# Fitting a minibinder to bacterioferritin

The starting design is a 74-residue minibinder that rests its second and third helices, and the loop before helix 2, against a mostly helical face of bacterioferritin from Sporomusa. All structures and binding outcomes here are computed, and none has been measured in an experiment.

Target sequence: MKGNPQLIETLNSLLADELSAINQYIVHSEMCANWGYDKLHNRFEQRAISEMKHAEKLIARILFLEGTPIVSKLKEIHIGSDIPKQLEYDHAAEEGAIAAYNAAIKLAGDVNDFATREILEEILNDEDRHIDGIEELQDQISHMTLPIFLTTQVE

Starting design: GQKQIISDLETAYRVARRDGFSALAKVYAKFIPEFKAAYNAGDDKEFERLTKKYGGYINIAAYFARKARREANQ

The predicted pose of the binder on its target:
Amino acid sequence: MKGNPQLIETLNSLLADELSAINQYIVHSEMCANWGYDKLHNRFEQRAISEMKHAEKLIARILFLEGTPIVSKLKEIHIGSDIPKQLEYDHAAEEGAIAAYNAAIKLAGDVNDFATREILEEILNDEDRHIDGIEELQDQISHMTLPIFLTTQVE
Amino acid sequence: GQKQIISDLETAYRVARRDGFSALAKVYAKFIPEFKAAYNAGDDKEFERLTKKYGGYINIAAYFARKARREANQ
Repeated sequence: MKGNPQLIETLNSLLADELSAINQYIVHSEMCANWGYDKLHNRFEQRAISEMKHAEKLIARILFLEGTPIVSKLKEIHIGSDIPKQLEYDHAAEEGAIAAYNAAIKLAGDVNDFATREILEEILNDEDRHIDGIEELQDQISHMTLPIFLTTQVE
Repeated sequence: GQKQIISDLETAYRVARRDGFSALAKVYAKFIPEFKAAYNAGDDKEFERLTKKYGGYINIAAYFARKARREANQ
């Protein structure tokens, strides 16, 4: 089925965002594993896997709309040298994703592609859960201090 | 090295298909031959261009290769 060209372009911009998020979250996850914080490693890895599922849905939709997935764009990623900085960068990535998905949802509605809108709304719900999870960790660090928080992450 | 990148990409294709990432696997299947062609031709400049072009997927492929290695060691 031929899709709206502007919508396909937007889906490819979201795909670039997802690739950037996957790469950033994988690096943060592996840094946590290297430090021995296995709970953070697992948590960040699961978020990276969630973003891979988003990329999967976007690629599948672009192909259905007879578009070409643009696989050559990776937007800048931000690697935190410590866990508070990783959470800050990951929080910013999720905020950017939420804004981008809200704009894409409006566009999908404006061009009467409600099947695409439904897909994007499902992804947006995941991004809400992601940012809520990041904020939970930031709150825990604020409440108990970083050294105490990290003692809870070693398994 | 170039051989390791190709090995990682092939692993990513296999693991993506196995784990239900069929659209992602199709993306890998489309560009893996470009890397192999550049490698077989000894065209290091073309291989580097492809590495930059597909960098995000190469990083994901390295992750899949590490995951596959961890699973084999369990």

Target residues are always labelled as such, and all others belong to the binder. In the loop, F21 lies against target M52, K53 and E56. The backbone of S22, A23 and L24, at the start of helix 2, hydrogen-bonds to target E56. A23 also touches target I59 and A60, and V27 meets target I59 and V71.

On helix 3, K53, Y54 and Y57 cover target S72, V71 and L19. N59 and the backbone of G56 hydrogen-bond to target N23, and I60 rests on target I22. Y63 touches target I26 and M52 and hydrogen-bonds to target E45, which also forms a salt bridge with R70.

Each candidate is made from the running best, initially the starting design, and compared with it.

## The loop and the central helical contacts

Does L24R+I60Y make the binder bind the target better?

Prediction: No, it is expected to bind far worse. The variant has no reliable placement on the target. Arginine brings a charge to where L24 meets target E56, and tyrosine adds bulk where I60 meets target I22. Either could disturb the fit, and the pair cannot tell them apart.

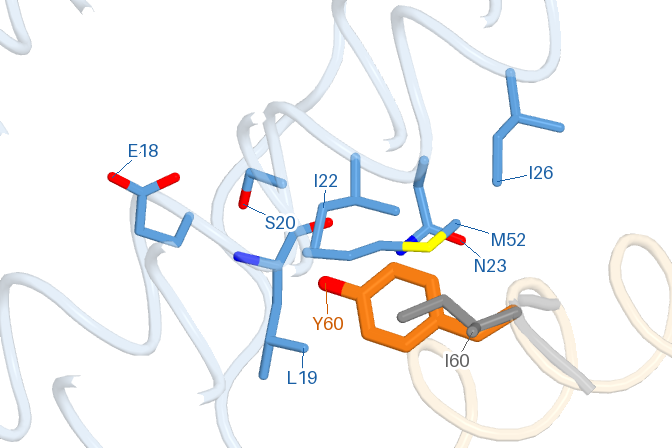
I60Y laid onto the earlier pose near target I22, N23 and I26, with the old side chain gray, the new one orange and target residues blue. In every panel, a dashed line is a polar contact in that particular model; only those that persist from model to model count as bonds in the text.

For binding to the target, is F21H an upgrade or a downgrade?

Prediction: A large downgrade, with no dependable pose. Phenylalanine covers target M52, K53 and E56, whose side chains all offer nonpolar carbon. Histidine keeps a ring but is probably too polar for this patch.

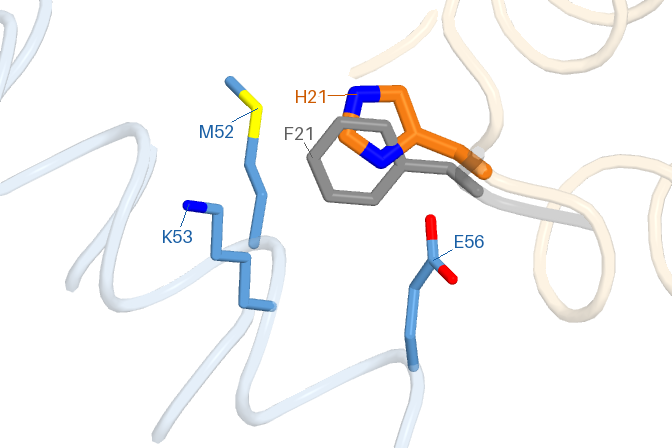
F21H beside target M52, K53 and E56.

Does V27A+Y63F improve or worsen binding?

Prediction: It greatly worsens modelled binding, and the binder's position becomes uncertain. Alanine shortens the side chain that reaches target I59 and V71, while phenylalanine lacks the hydroxyl that bonds to target E45. Either loss, or both, may be responsible.

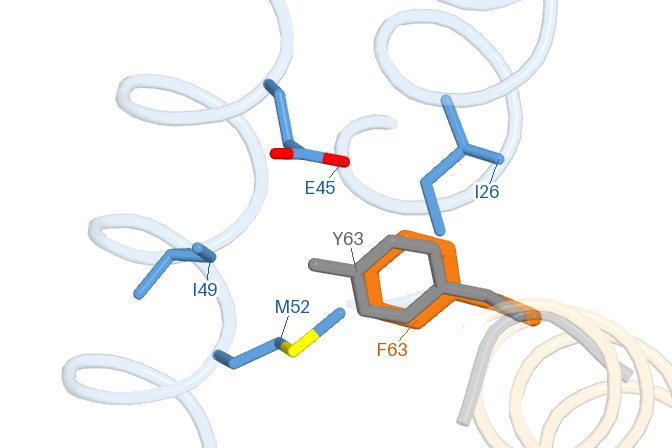
Y63F beside target I26, E45, I49 and M52.

Does F21N help, hurt or make no difference?

Prediction: It hurts badly. No trustworthy complex emerges, so the explanation is an inference: small, polar asparagine is a poor replacement for the hydrophobic surface that F21 lays against target M52, K53 and E56.

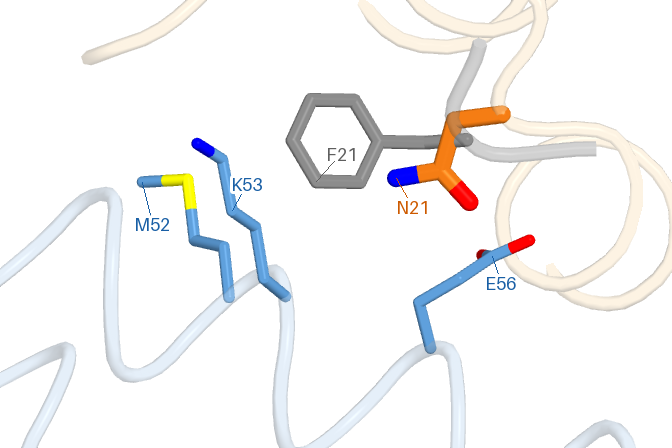
F21N laid onto the earlier pose beside target M52, K53 and E56.

Does Y63D make the binder bind better?

Prediction: No, computed binding is worse. Aspartate touches target N23 and gives up tyrosine's contacts with target I26, E45 and M52. It is probably too short for that surface, and its charge may repel the glutamate. Around target V71 and S72, new backbone hydrogen bonds appear as some packing is lost.

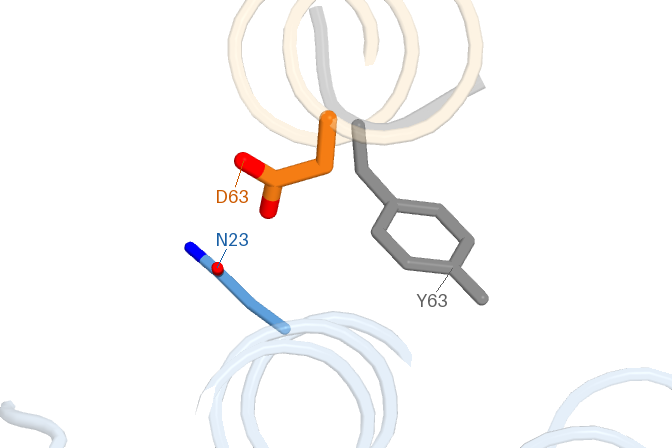
Y63D near target N23, with the old binder laid onto the new pose.

## Helix 2 and its neighbours

Is F31L an upgrade or a downgrade?

Prediction: An upgrade, and it becomes the running best. Neither side chain at this helix 2 position keeps contact with the target. Elsewhere, F64 gains packing against target M52, while V27 leaves target V71, K53 leaves target S72, and N59 loses its hydrogen bond to target N23. These changes do not readily explain the gain, though leucine may alter how the binder's helices settle together.

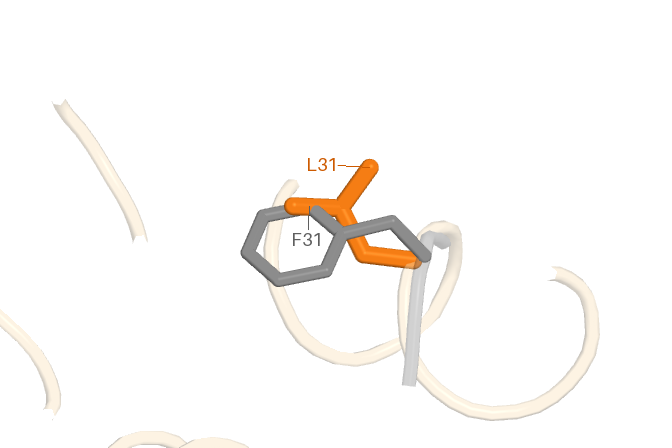
F31L, with no target residue close enough to be drawn.

Does L24I improve or worsen binding?

Prediction: Neither; it looks neutral, and L24 stays. Isoleucine keeps the backbone hydrogen bond to target E56 and also packs against that residue. A hydrophobic side chain of equal size plausibly leaves the start of helix 2 undisturbed.

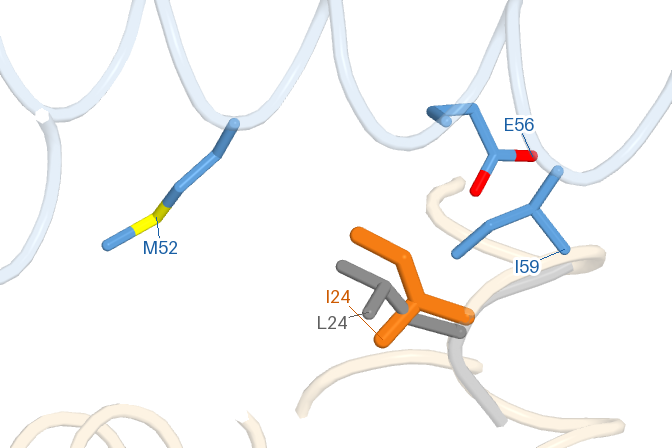
L24I beside target M52, E56 and I59.

How does K26S+Y63M rate: helpful, harmful or neutral?

Prediction: Very harmful, and the pose shifts. Serine loses K26's faint contact with target L63. Methionine still packs against target I26 and M52, and touches target E45 without tyrosine's hydrogen bond. A23 loses target A60 and V27 trades target I59 for V71, while Y57 and N59 gain hydrogen bonds. The missing hydroxyl may matter, but this pair does not isolate it.

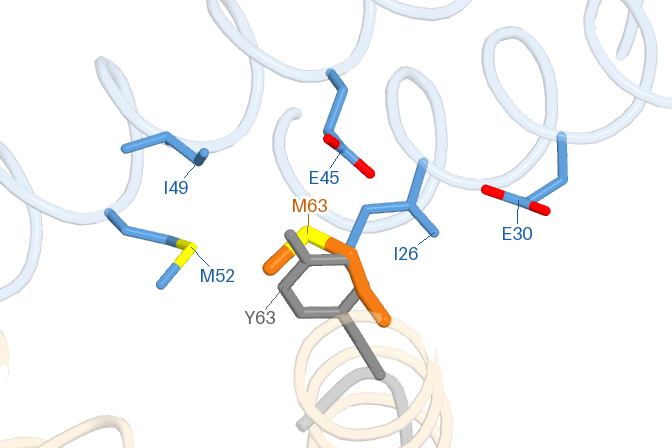
Y63M among target I26, E30, E45, I49 and M52.

## Along helix 3

Does G56K+R66K give better binding?

Prediction: No, expected binding stays about the same, and neither mutation is kept. Where glycine only grazes target L19 and L74, K56 packs against target L19, S20 and N23 and forms hydrogen bonds with target S20, N23 and the backbone of target K75. K66 preserves arginine's salt bridge to target E30. N59 regains its bond to target N23, but F64 leaves target M52. Added contacts need not make a better design.

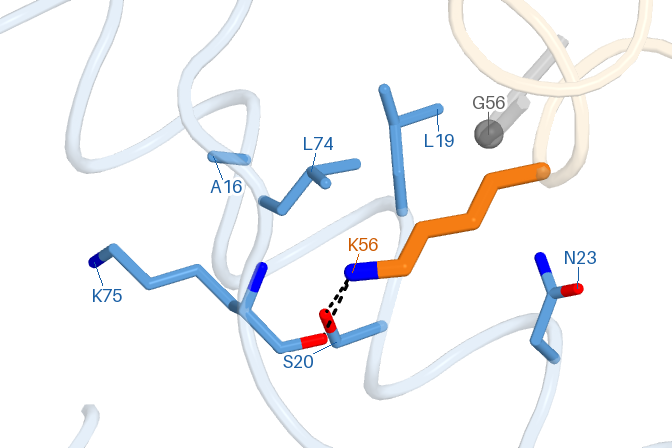
G56K near target L19, S20, N23, L74 and K75.

Is the Y57M variant an upgrade or a downgrade?

Prediction: An upgrade, so Y57M joins F31L in the running best. Methionine keeps the packing against target L19 and V71 but gives up tyrosine's contact with target I59 and its hydrogen bond to the backbone of target P69. V27 now reaches target V71, and K53 and Y54 reach target S72, although N59 stops packing against target N23. A slimmer, flexible side chain may let the binder sit more snugly against this target loop.

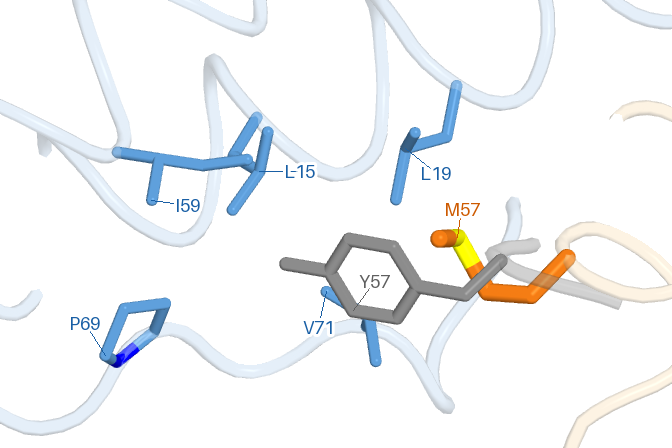
Y57M beside target L19, I59, P69 and V71.

Does R70D strengthen or weaken binding?

Prediction: Neither; modelled binding holds level, and R70 stays. Aspartate loses the salt bridge to target E45, but K67 forms one instead, which may compensate. The bridge from R66 to target E30 also disappears, suggesting that neither original pairing is essential.

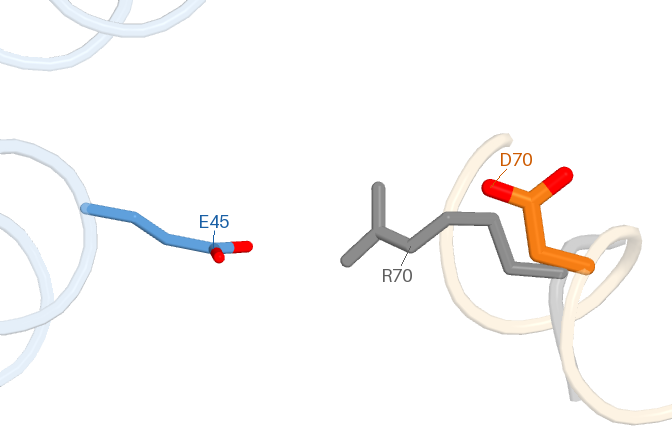
R70D near target E45.

Does A16L+F64M help, hurt or leave things level?

Prediction: It helps, and both mutations enter the running best. On helix 1, L16 brushes target M52, where alanine has no steady contact. M64 packs against the same residue, which F64 only skims in the preceding design, and Y63 loses its contact there. The pair may provide a better hydrophobic fit around target M52, but neither mutation can be credited alone.

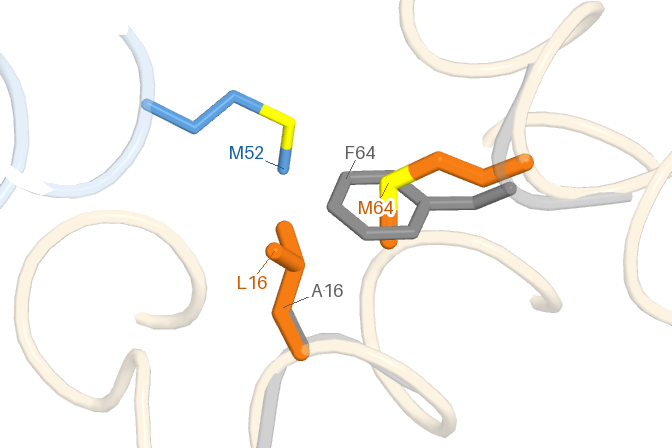
A16L+F64M around target M52.

## Around target E56

Does S22T make the binder bind better?

Prediction: No, computed binding is about the same, so S22 stays. Both residues hydrogen-bond to target E56 through the backbone, which probably explains why an extra side-chain methyl group matters little.

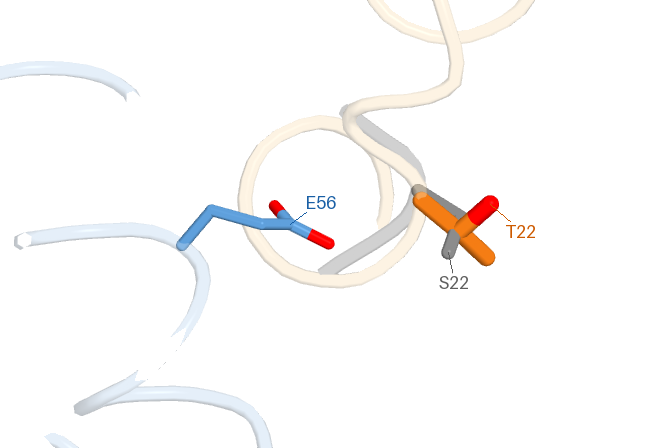
S22T beside target E56.

Is L24K+R66P a step up or a step down?

Prediction: A large step down, leaving no convincing bound arrangement. In the running best, L24 nestles against target M52, E56 and I59, and lysine would put a charge into that largely nonpolar contact. Proline removes R66's salt bridge to target E30 and may distort helix 3. Either mutation could account for the drop.

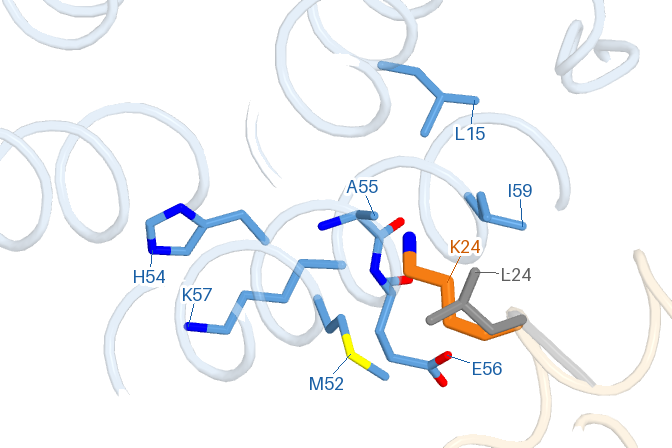
L24K laid onto the earlier pose near target M52, E56 and I59.

Does G20H+F21M improve or worsen binding?

Prediction: Neither; the pair looks neutral and is not carried forward. H20, like glycine, only grazes target E56. M21 keeps phenylalanine's contacts with target M52, K53 and E56, and Y63 regains target M52. Position 21 appears to need hydrophobic character more than an aromatic ring.

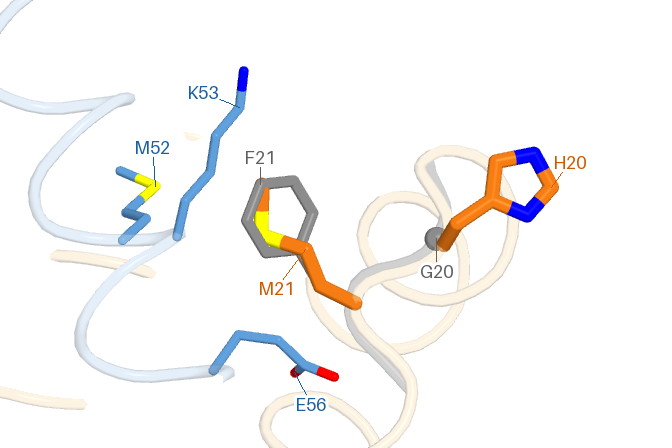
G20H+F21M beside target M52, K53 and E56.

## Packing at the centre and the edges

How does I60Y rate on its own: helpful, harmful or neutral?

Prediction: Very harmful. Tyrosine keeps the contact with target I22 and adds target I26, and K67 gains a salt bridge to target E45. However, G56 and N59 lose their hydrogen bonds to target N23, and M64 leaves target M52. The larger ring probably displaces its neighbours, which could also contribute to the result for L24R+I60Y.

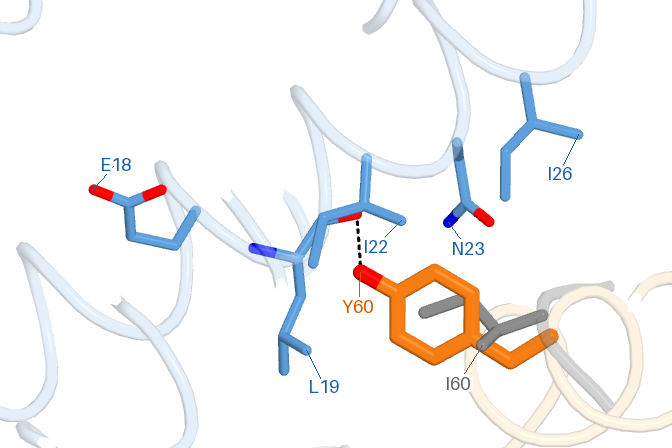
I60Y beside target L19, I22, N23 and I26.

Does F21L give better binding?

Prediction: No, expected binding stays about the same, and F21 remains. Leucine packs against target E56 but no longer against target M52 or K53, while Y63 picks up target M52. This again suggests that a nonpolar side chain suffices, although histidine and asparagine are tested only in the starting design.

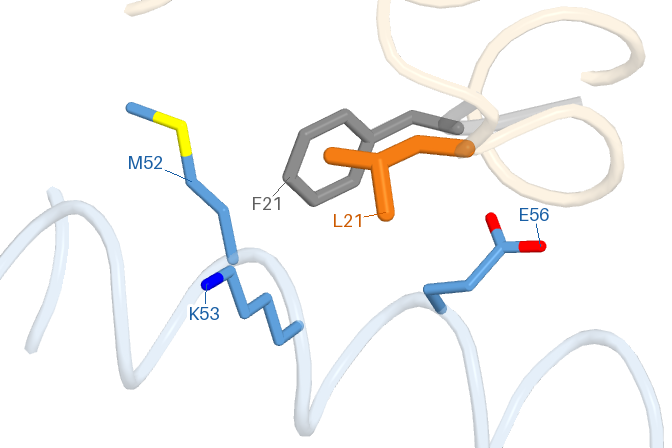
F21L beside target M52, K53 and E56.

Is the binder's K53T an upgrade or a downgrade?

Prediction: Neither; it is a sideways move and is not kept. Lysine packs against target S72, which the shorter threonine hardly reaches. That contact seems to contribute little.

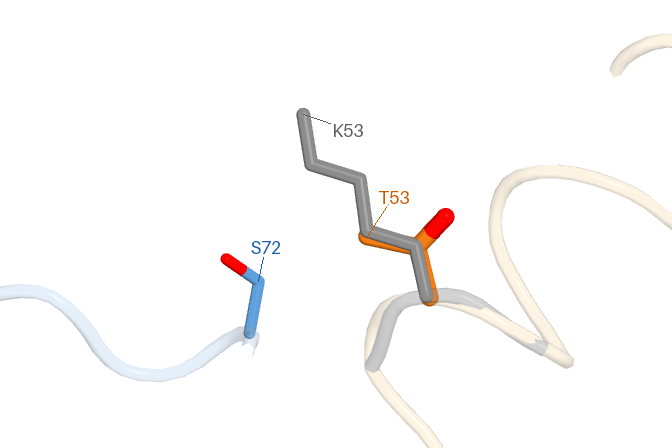
K53T near target S72.

## The interface as a whole

The overall best carries A16L+F31L+Y57M+F64M. It is predicted to bind far better than the starting design, and its interface is modelled with confidence.

Final design: GQKQIISDLETAYRVLRRDGFSALAKVYAKLIPEFKAAYNAGDDKEFERLTKKYGGMINIAAYMARKARREANQ

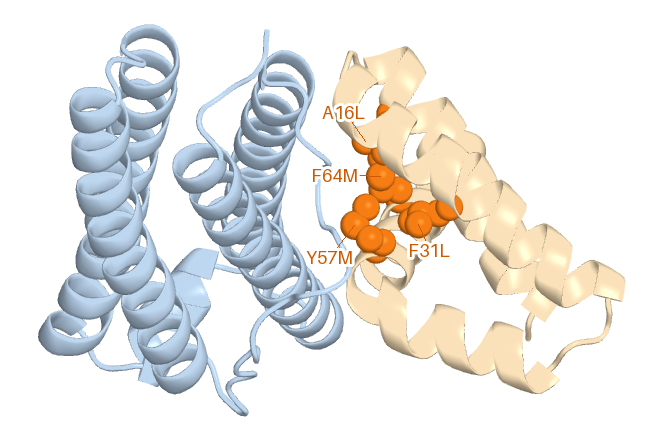
The final complex, with the target pale blue, the binder pale orange and the side chains that differ from the start as orange spheres.

The predictions favor a binder that presents the backbone of positions 22 to 24 to target E56 and surrounds it with hydrophobic side chains. Phenylalanine, methionine or leucine serves at 21, and leucine or isoleucine at 24, while A23 and V27 cover target I59. Away from the target, leucine is preferred to phenylalanine at 31.

Along helix 3, they favor methionine at 57 against target L19 and V71, and compact isoleucine at 60 against target I22, leaving G56 and N59 within reach of target N23. Tyrosine at 63 supplies both packing against target I26 and a hydrogen bond to target E45. L16 and M64 are favored as a pair near target M52. Positions 53 and 70 tolerate the replacements tried.

The predictions argue against polar residues at 21, a bulky ring at 60 and aspartate at 63. On the less certain evidence of paired mutations, they also discourage positive charge at 24, proline at 66, and losing the hydroxyl at 63 while trimming position 26 or 27.